The binder covers a mostly helical surface of a putative heme iron utilization protein from Actinomycetota, where charged side chains lie among nonpolar and aromatic ones. The sequence shown may be just one domain of that protein.

Target sequence: MSNPFTADVIAAITKHMNHDHADDTLLICRGVGGRPTATAARMLTFDGDGGDYAVTVDGTEEEIRIPWERPLRERPEVRPEIVRLYRESAAALHARA

The binder is an antibody Fv, which starts as: VH: EVQLLESGGGLVQPGGSLRLSCAASGFIFSLFSMSWVRQAPGKGLEWVSAISSVNGKTYYADSVKGRFTISRDNSKNTLYLQMNSLRAEDTAVYYCAKLHFALDYWGQGTLVTVSS VL: DIQMTQSPSSLSASVGDRVTITCRASQSIDSLLNWYQQKPGKAPKLLIYAASLLESGVPSRFSGSGSGTDFTLTISSLQPEDFATYYCQQSYNFGKLTFGQGTKVEIK

Predicted structure:
């Protein structure tokens, strides 16, 4: 299946998430991404089925994949789904405490 | 339930200083960025400042930069706003808000009046 | 800085009316737009986040739409308790959040 998003859309969203929303990206990887002790994260890329992230745990970087709740096809769908993952991650981390 | 309770408002002369506090409960304070938003009497909402949950980085509206300092103490579940060199135009109700992508919970506000 | 312009600045409507409030950003903010309701003497309350997602506990008569620069808040059937001022706010620039000027909704 081809990626429905162009390279320009992927670059714009990932760059903005990493520059202006790094805290949100880290929380997503800690929660839904299952890396509660992560100290850094960045969004590498995404497609219609999910996003790929680089996550730093105990000084070591690993790549993880976090699926979307449903397949996405268009740019306006991406940010709301990222926000949904953020909120789900906050709830998951709250439950661990 | 999420609760945010601001305190420290009051009457102060121009050029004076005031420190606002916001006591938080009902959520894991250290997980969330926090923000101050103000509203002058009869006016709209104006974002003032935010502080990151991850690295403590601080952000300020141009109207307060260099005069106001946001800080937090995660061990006390408390957000602070140090306001120096106060001006009449800083007169407002100051709200503490939880930054969960959007400002999802707000305190009831504390009034700061800057007047001779 | 990203300027947010709301329209109209005020309106009057009857109970049961459909009400539409618009918000325009000075540059694209994708879907990173939030809506708040504020009643006199009260703190603002989050209604909608990320342009179209309804905050928990908010009545389904509230809906949001738009992306890029143009956004709309709709109240499908205005109720007496919806008398309030409504604000849009962008979260695209985390370091400089900005609000619209507000739209006051009055019930006849």
């Amino acid at each position: 299946m081809s990626n429905p998003f162009t390279a320009d859309v992927i670059a714009a969203i990932t760059k903005h998430m990493n520059h202006d929303h790094a805290d949100d990206t880290l929380l997503i990887c800690r929660g839904v991404g299952g890396r509660p002790t992560a100290t850094a994260a960045r969004m590498l890329t995404f497609d219609g089925d999910g996003g790929d992230y680089a996550v730093t745990v105990d000084g070591t970087e690993e790549e993880i994949r976090i699926p979307w709740e449903r397949p996405l096809r268009e740019r306006p769908e991406v940010r709301p789904e990222i926000v949904r993952l953020y909120r789900e991650s906050a709830a998951a981390l709250h439950a661990r405490a | 339930e999420v609760q945010l309770l601001e305190s420290g408002g009051g009457l102060v002369q121009p050029g004076g200083s005031l420190r606002l506090s916001c006591a938080a409960s009902g959520f894991i304070f250290s997980l969330f960025s926090m923000s101050w938003v103000r509203q002058a009497p009869g006016k709209g909402l104006e974002w003032v400042s935010a502080i990151s949950s991850v690295n403590g980085k601080t952000y300020y509206a141009d109207s307060v930069k260099g005069r106001f300092t946001i800080s937090r103490d995660n061990s006390k579940n408390t957000l602070y706003l140090q306001m120096n060199s106060l001006r009449a135009e800083d007169t407002a109700v100051y709200y503490c808000a939880k930054l969960h992508f959007a400002l999802d919970y707000w305190g009831q506000g504390t009034l700061v009046t800057v007047s001779s | 800085d990203i300027q947010m312009t709301q329209s109209p600045s005020s309106l009057s409507a009857s109970v049961g009316d459909r009400v539409t409030i618009t918000c325009r950003a000075s540059q694209s903010i994708d879907s990173l737009l939030n809506w708040y309701q504020q009643k006199p003497g009260k703190a603002p309350k989050l209604l909608i986040y990320a342009a179209s997602l309804l905050e928990s506990g908010v009545p389904s008569r509230f809906s949001g739409s738009g992306s890029g620069t143009d956004f709309t808040l709709t109240i499908s059937s205005l109720q007496p308790e919806d008398f309030a001022t409504y604000y849009c706010q962008q979260s695209y620039n985390f370091g400089k959040l900005t609000f619209g000027q507000g739209t006051k909704v009055e019930i006849k």

All structures and outcomes here come from computer prediction rather than measurement, so real binding may differ. The prefixes H: and L: mark the binder's heavy and light chains, and residues without a prefix belong to the target. Numbering runs sequentially along each chain rather than following an antibody scheme. Each candidate is compared with the parent sequence, the best design up to that point.

## Candidate 1

What is your verdict on L:S31N/L:Y49H: a help, a hindrance, or neither for predicted binding? A large hindrance, so the parent sequence stays.

In the parent, L:S31 in CDR-L1 hydrogen-bonds to the backbone of P76 and touches P80, while the framework residue L:Y49 rests against V83 and R87. The candidate has no reliably predicted placement on the target. A smaller, more polar histidine may cover V83 poorly, but either substitution could be responsible.

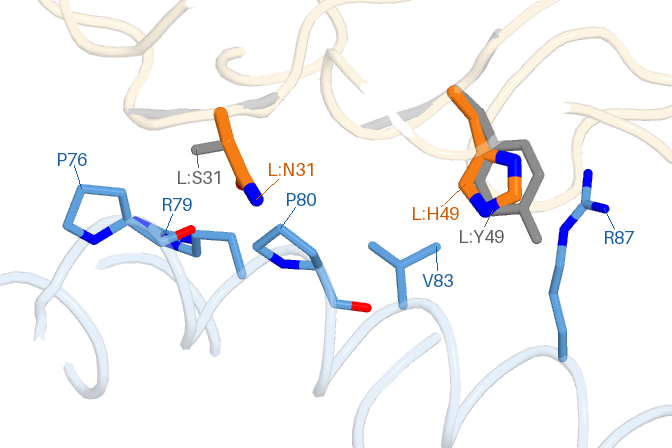
L:S31N/L:Y49H laid onto the parent's pose near P76, R79, P80, V83 and R87, with old side chains gray, new ones orange and target residues blue. Dashes in these pictures mark polar contacts in a single prediction; the discussion ignores those that don't recur across predictions.

## Candidate 2

With H:V54T/L:N93K, is the binder predicted to become less sticky toward the target? No, much stickier, and this becomes the parent sequence.

H:V54 in CDR-H2 lies against D23 and L26. Threonine has a similar shape and keeps that packing, while its hydroxyl adds a hydrogen bond to D23. In CDR-L3, L:N93 has no lasting contact, and the lysine only grazes D20. Hydrogen bonds also appear from H:S53 to D23 and from the L:F94 backbone to D20. Better pairing with these aspartates plausibly explains the gain, though neither substitution is tested alone.

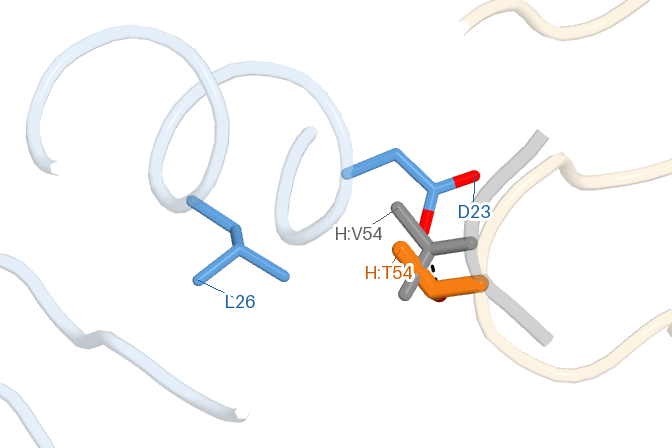
H:V54T beside D23 and L26.

## Candidate 3

Gain, loss or no change in predicted binding from H:H100N? Essentially no change, and the parent sequence stays.

H:H100 in CDR-H3 leans on Y86. Asparagine keeps this contact and adds packing and a backbone hydrogen bond with R87. However, the new H:S53 and L:F94 hydrogen bonds disappear, as does contact between H:F101 and M17. The gains and losses may simply cancel.

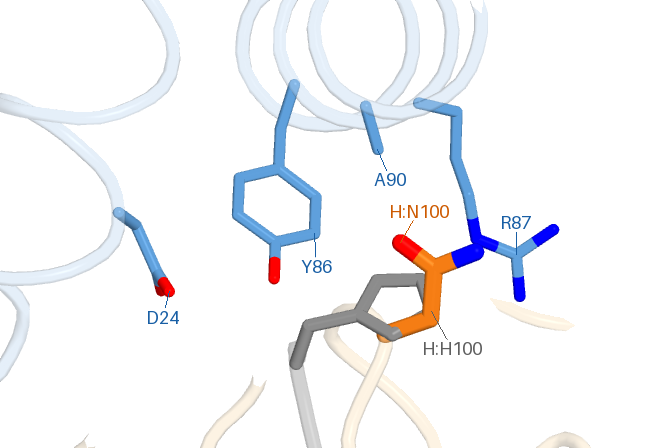
H:H100N with D24, Y86, R87 and A90.

## Candidate 4

Would you expect L:Y49W to help binding, hinder it, or do neither? It is predicted to hinder it badly and is dropped.

With tryptophan replacing the tyrosine that lies on V83 and R87, the model finds no dependable binding pose. As this is the only substitution, the position clearly matters. The fit may be specific to tyrosine's size and shape, which would also suit the result with histidine.

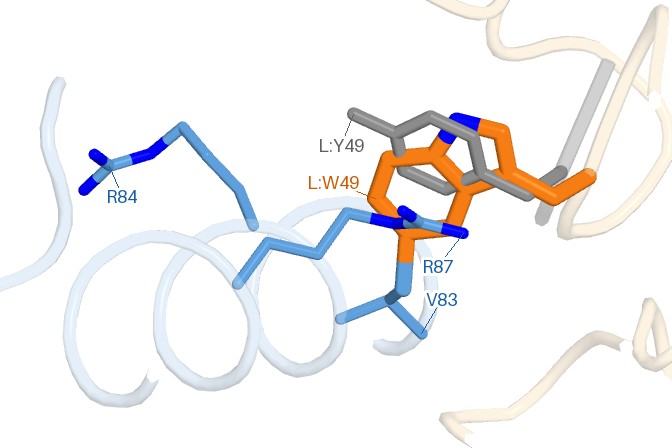
L:Y49W near V83, R84 and R87.

## Candidate 5

Does H:L31Y/H:H100L make the modelled binder less sticky? Yes, far less, so the parent sequence stands.

At H:31 in CDR-H1, tyrosine keeps leucine's contact with L93, reaches R30 and hydrogen-bonds to the P36 backbone. Leucine at H:100 extends from Y86 to R87 and A90, with a backbone hydrogen bond to R87. Yet H:F101 loses M17 and D24, and L:F94 loses its bond to D20. The new contacts may come at the cost of seating the center of the interface, though the blame cannot be divided.

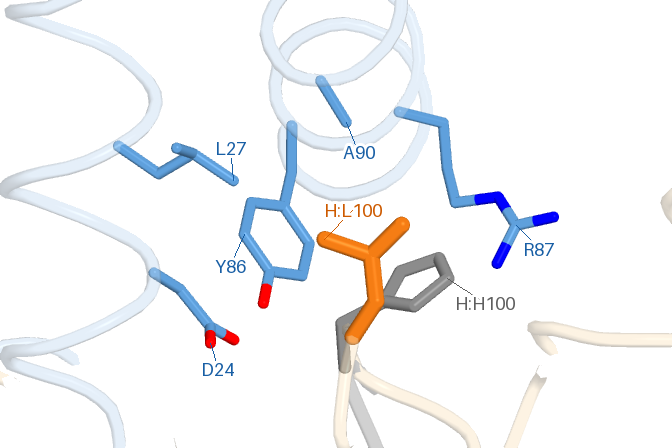
H:H100L among D24, L27, Y86, R87 and A90.

## Candidate 6

Is L:Y92W a computed gain, a loss or no change? A loss, and the parent sequence is kept.

L:Y92 in CDR-L3 touches H16 and makes backbone hydrogen bonds with H16 and H21. Tryptophan preserves these and also reaches R79. But L:F94 lets go of D20, and H:S53 loses its bond to D23, suggesting that the bigger ring shifts the binder slightly.

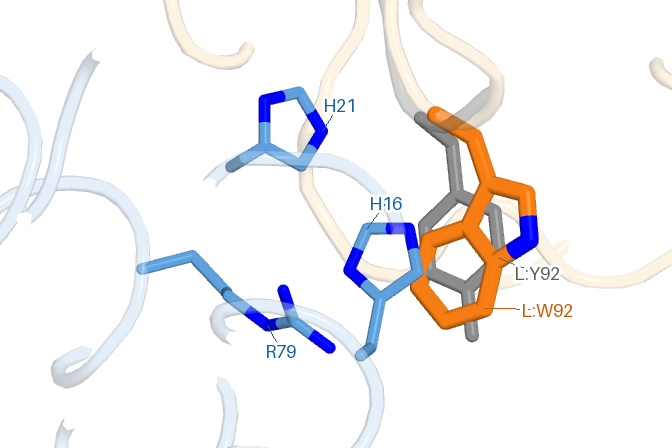
L:Y92W with H16, H21 and R79.

## Candidate 7

How would you judge L:Y49W/L:G95S: help, hindrance or neither? A severe hindrance to predicted binding, and it is set aside.

The parent's L:Y49 covers V83 and R87, while L:G95 in CDR-L3 just brushes D20. Again, no trustworthy pose emerges. L:Y49W does this alone, so all we learn about the serine is that it offers no rescue.

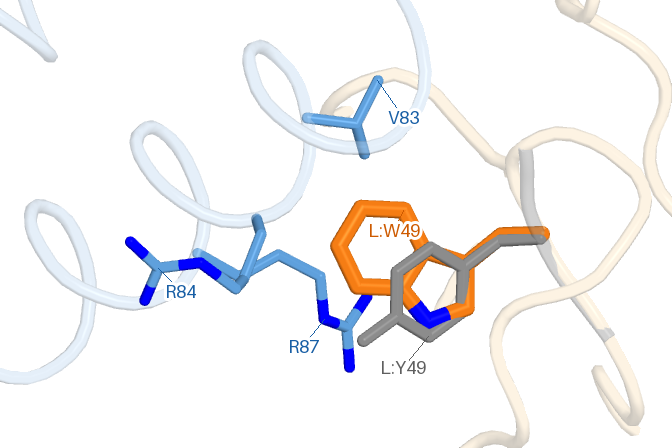
L:Y49W overlaid on the parent's pose near V83, R84 and R87.

## Candidate 8

Should L:D30F/L:K93R leave the binder less sticky? Yes, much less by prediction, so the parent sequence remains.

L:D30 in CDR-L1 forms salt bridges with R75 and R79, which phenylalanine cannot do. Arginine at L:93 retains the positive charge of a lysine that hardly meets D20. The candidate's placement is too uncertain to read contacts from. The missing negative charge is the likelier cause, but it is not isolated.

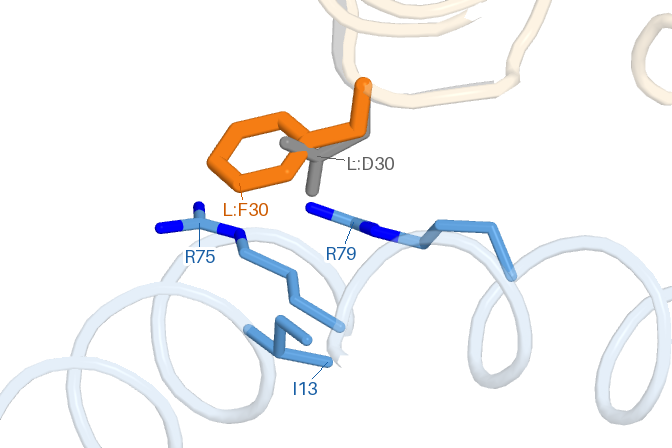
L:D30F overlaid on the parent's pose near I13, R75 and R79.

## Candidate 9

Gain, loss or no change expected from H:A102M/L:Y92W? A predicted gain, and both substitutions enter the parent sequence.

H:A102 in CDR-H3 makes no consistent contact, whereas the longer, flexible methionine reaches Y86 and R87. The tryptophan behaves as before, adding R79 while the H:S53 and L:F94 contacts are lost. H:H100 also gains L27, and L:L32 gains H21. Since L:Y92W alone is a loss on the same parent, the credit goes to methionine, which probably fills unused space.

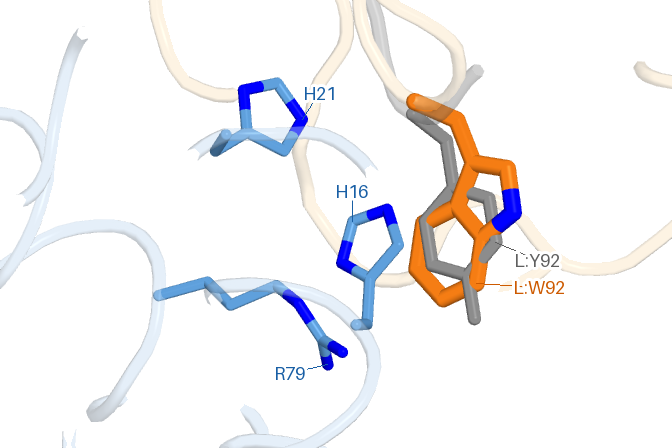
L:Y92W next to H16, H21 and R79.

## Candidate 10

Does H:H100E help, hinder or leave binding alone? It hinders predicted binding and is not kept.

In this parent, H:H100 hydrogen-bonds to D24 and nestles against D23, D24, L27 and Y86. Glutamate retains only Y86, and H:M102 loses its own contact with that ring. A carboxylate is probably unwelcome so close to the target's aspartates.

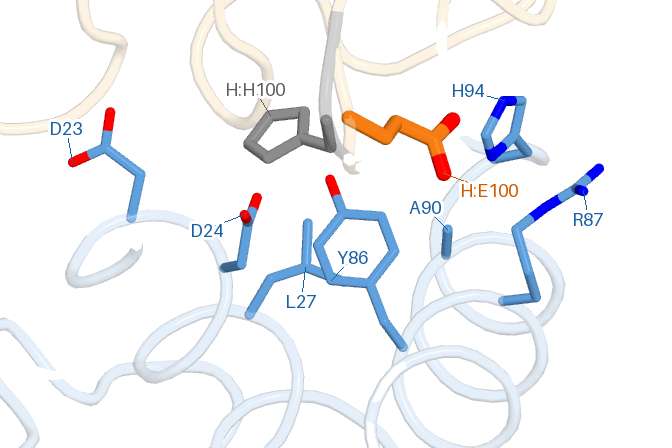
H:H100E with D23, D24, L27, Y86, R87, A90 and H94.

## Candidate 11

With H:F101A/L:S31L, would you predict a less sticky binder? Yes, far less sticky in the model, so the parent sequence holds.

H:F101 in CDR-H3 sits among M17, H21, D24, I82, V83 and Y86. Alanine gives up nearly all of this and scarcely reaches D24. Leucine at L:31 keeps serine's contact with P80 and adds P76. The emptied pocket is the likely cause, although the leucine's effect cannot be separated.

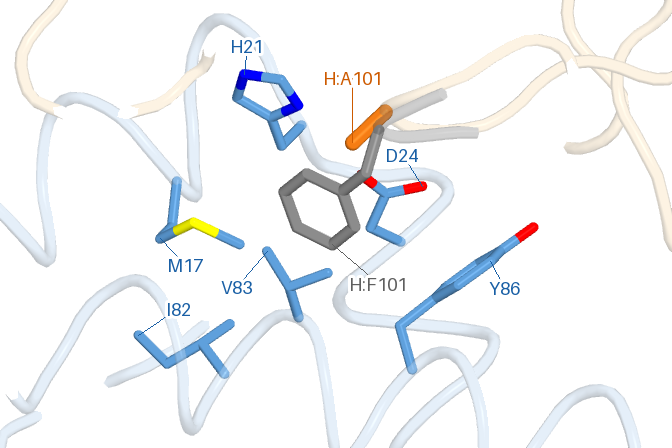
H:F101A amid M17, H21, D24, I82, V83 and Y86.

## Candidate 12

Does H:S33N bring a gain, a loss or no change? A gain in predicted binding, and it joins the parent sequence.

H:S33 in CDR-H1 already hydrogen-bonds to D23. Asparagine keeps that bond and also packs against the aspartate. L:K93 now contacts D20, and L:F94 bonds to it backbone to backbone, while H:H100 loses D23 and L:L32 loses H21. The longer polar side chain seems to fit this acidic patch more snugly.

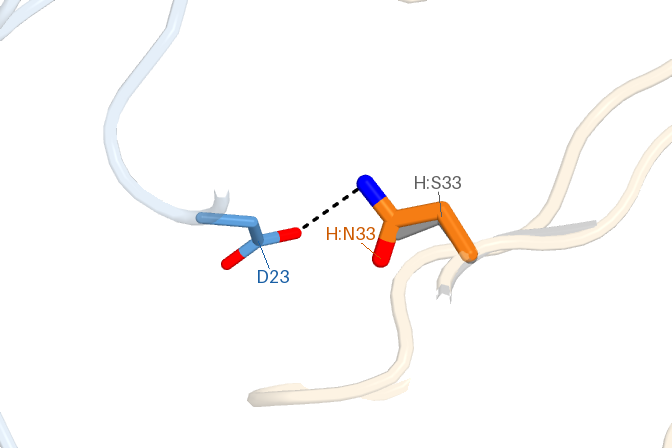
H:S33N beside D23.

## Candidate 13

What is your call on L:D30Y/L:S31D: help, hindrance or neither? A predicted hindrance, leaving the parent sequence in place.

Tyrosine at L:30 hydrogen-bonds to R75 and lies along R75 and R79, but gives up aspartate's salt bridge to R79. The new aspartate at L:31 touches P80, as serine does, and forms no replacement bridge. Charge pairing at L:30 may matter more than extra packing, though both positions change together.

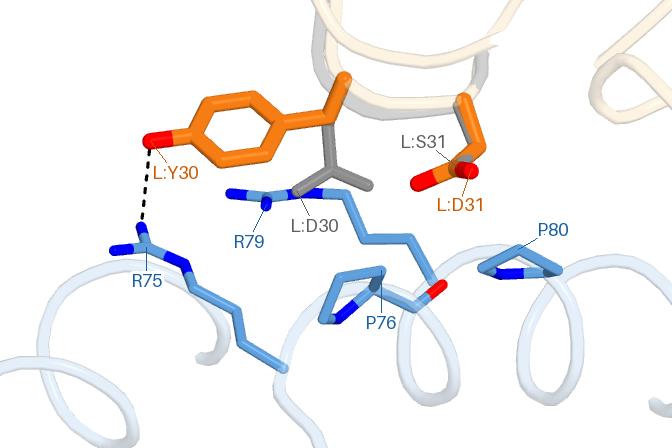
L:D30Y/L:S31D near R75, P76, R79 and P80.

## Candidate 14

Is the H:H100K variant expected to be less sticky? Yes, far less in the prediction, and it is discarded.

Lysine might seem a natural partner for D24, yet it loses histidine's hydrogen bond and packing there, along with L27, keeping only Y86. H:N33 also loses D23 and H:F32 loses L27, and new light-chain contacts with P76 do not compensate. With both charges unfavorable and asparagine tolerated earlier, this position seems to suit a compact, neutral, polar side chain.

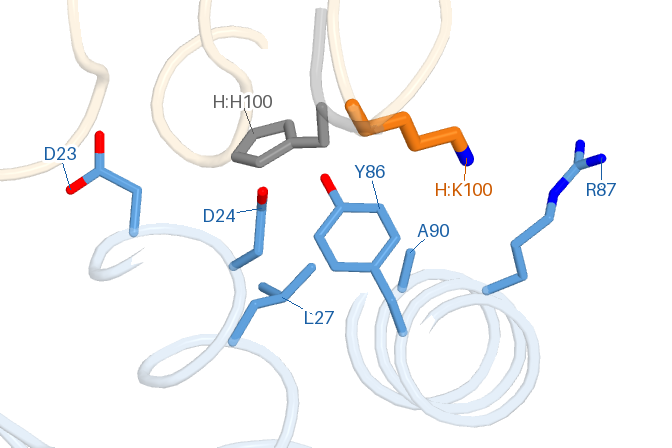
H:H100K with D23, D24, L27, Y86, R87 and A90.

## Candidate 15

Gain, loss or no change from H:T54S/L:L53F? No real change in predicted binding, so the parent sequence is retained.

Serine at H:54 preserves threonine's hydrogen bond to D23, suggesting that the hydroxyl matters more than the methyl group. In CDR-L2, phenylalanine at L:53 rests on P80 just as leucine does, finding no new partner.

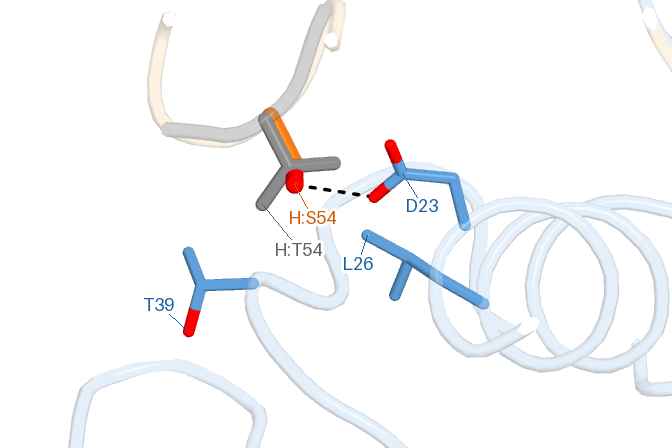
H:T54S near D23, L26 and T39.

## The best design

Candidate 12 is the best overall, carrying H:S33N/H:V54T/H:A102M/L:Y92W/L:N93K. Its interface is modelled with confidence, and its predicted binding is far better than the starting design's.

Final sequence: VH: EVQLLESGGGLVQPGGSLRLSCAASGFIFSLFNMSWVRQAPGKGLEWVSAISSTNGKTYYADSVKGRFTISRDNSKNTLYLQMNSLRAEDTAVYYCAKLHFMLDYWGQGTLVTVSS VL: DIQMTQSPSSLSASVGDRVTITCRASQSIDSLLNWYQQKPGKAPKLLIYAASLLESGVPSRFSGSGSGTDFTLTISSLQPEDFATYYCQQSWKFGKLTFGQGTKVEIK

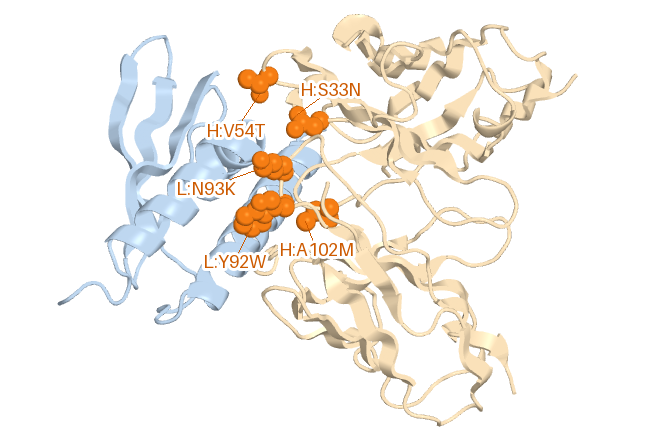
The whole final complex, with the target pale blue, the binder pale orange and side chains that differ from the start as orange spheres.

## What this target wants

At the center, the predictions favor a large hydrophobic ring at H:101 against M17, H21, V83 and Y86, with methionine at H:102 reaching Y86 and R87. They favor neutral hydrogen-bonding side chains facing the acidic patch: asparagine at H:33 and hydroxyls at H:52 and H:54 for D23, and histidine at H:100 for D24.

On the light chain, they favor keeping tyrosine at L:49 over V83 and R87, and the acids L:D30 and L:E55 opposite R79 and R87. CDR-L3 holds H16, H21 and D20 largely through its backbone, and its tryptophan at L:92 is carried along without evidence of a benefit.

The predictions argue against either charge at H:100 and against tryptophan at L:49. Less certainly, because these substitutions come in pairs, they disfavor shrinking H:F101, making L:D30 aromatic or replacing L:S31. Extra contacts at one position are a poor bargain when established ones are lost elsewhere.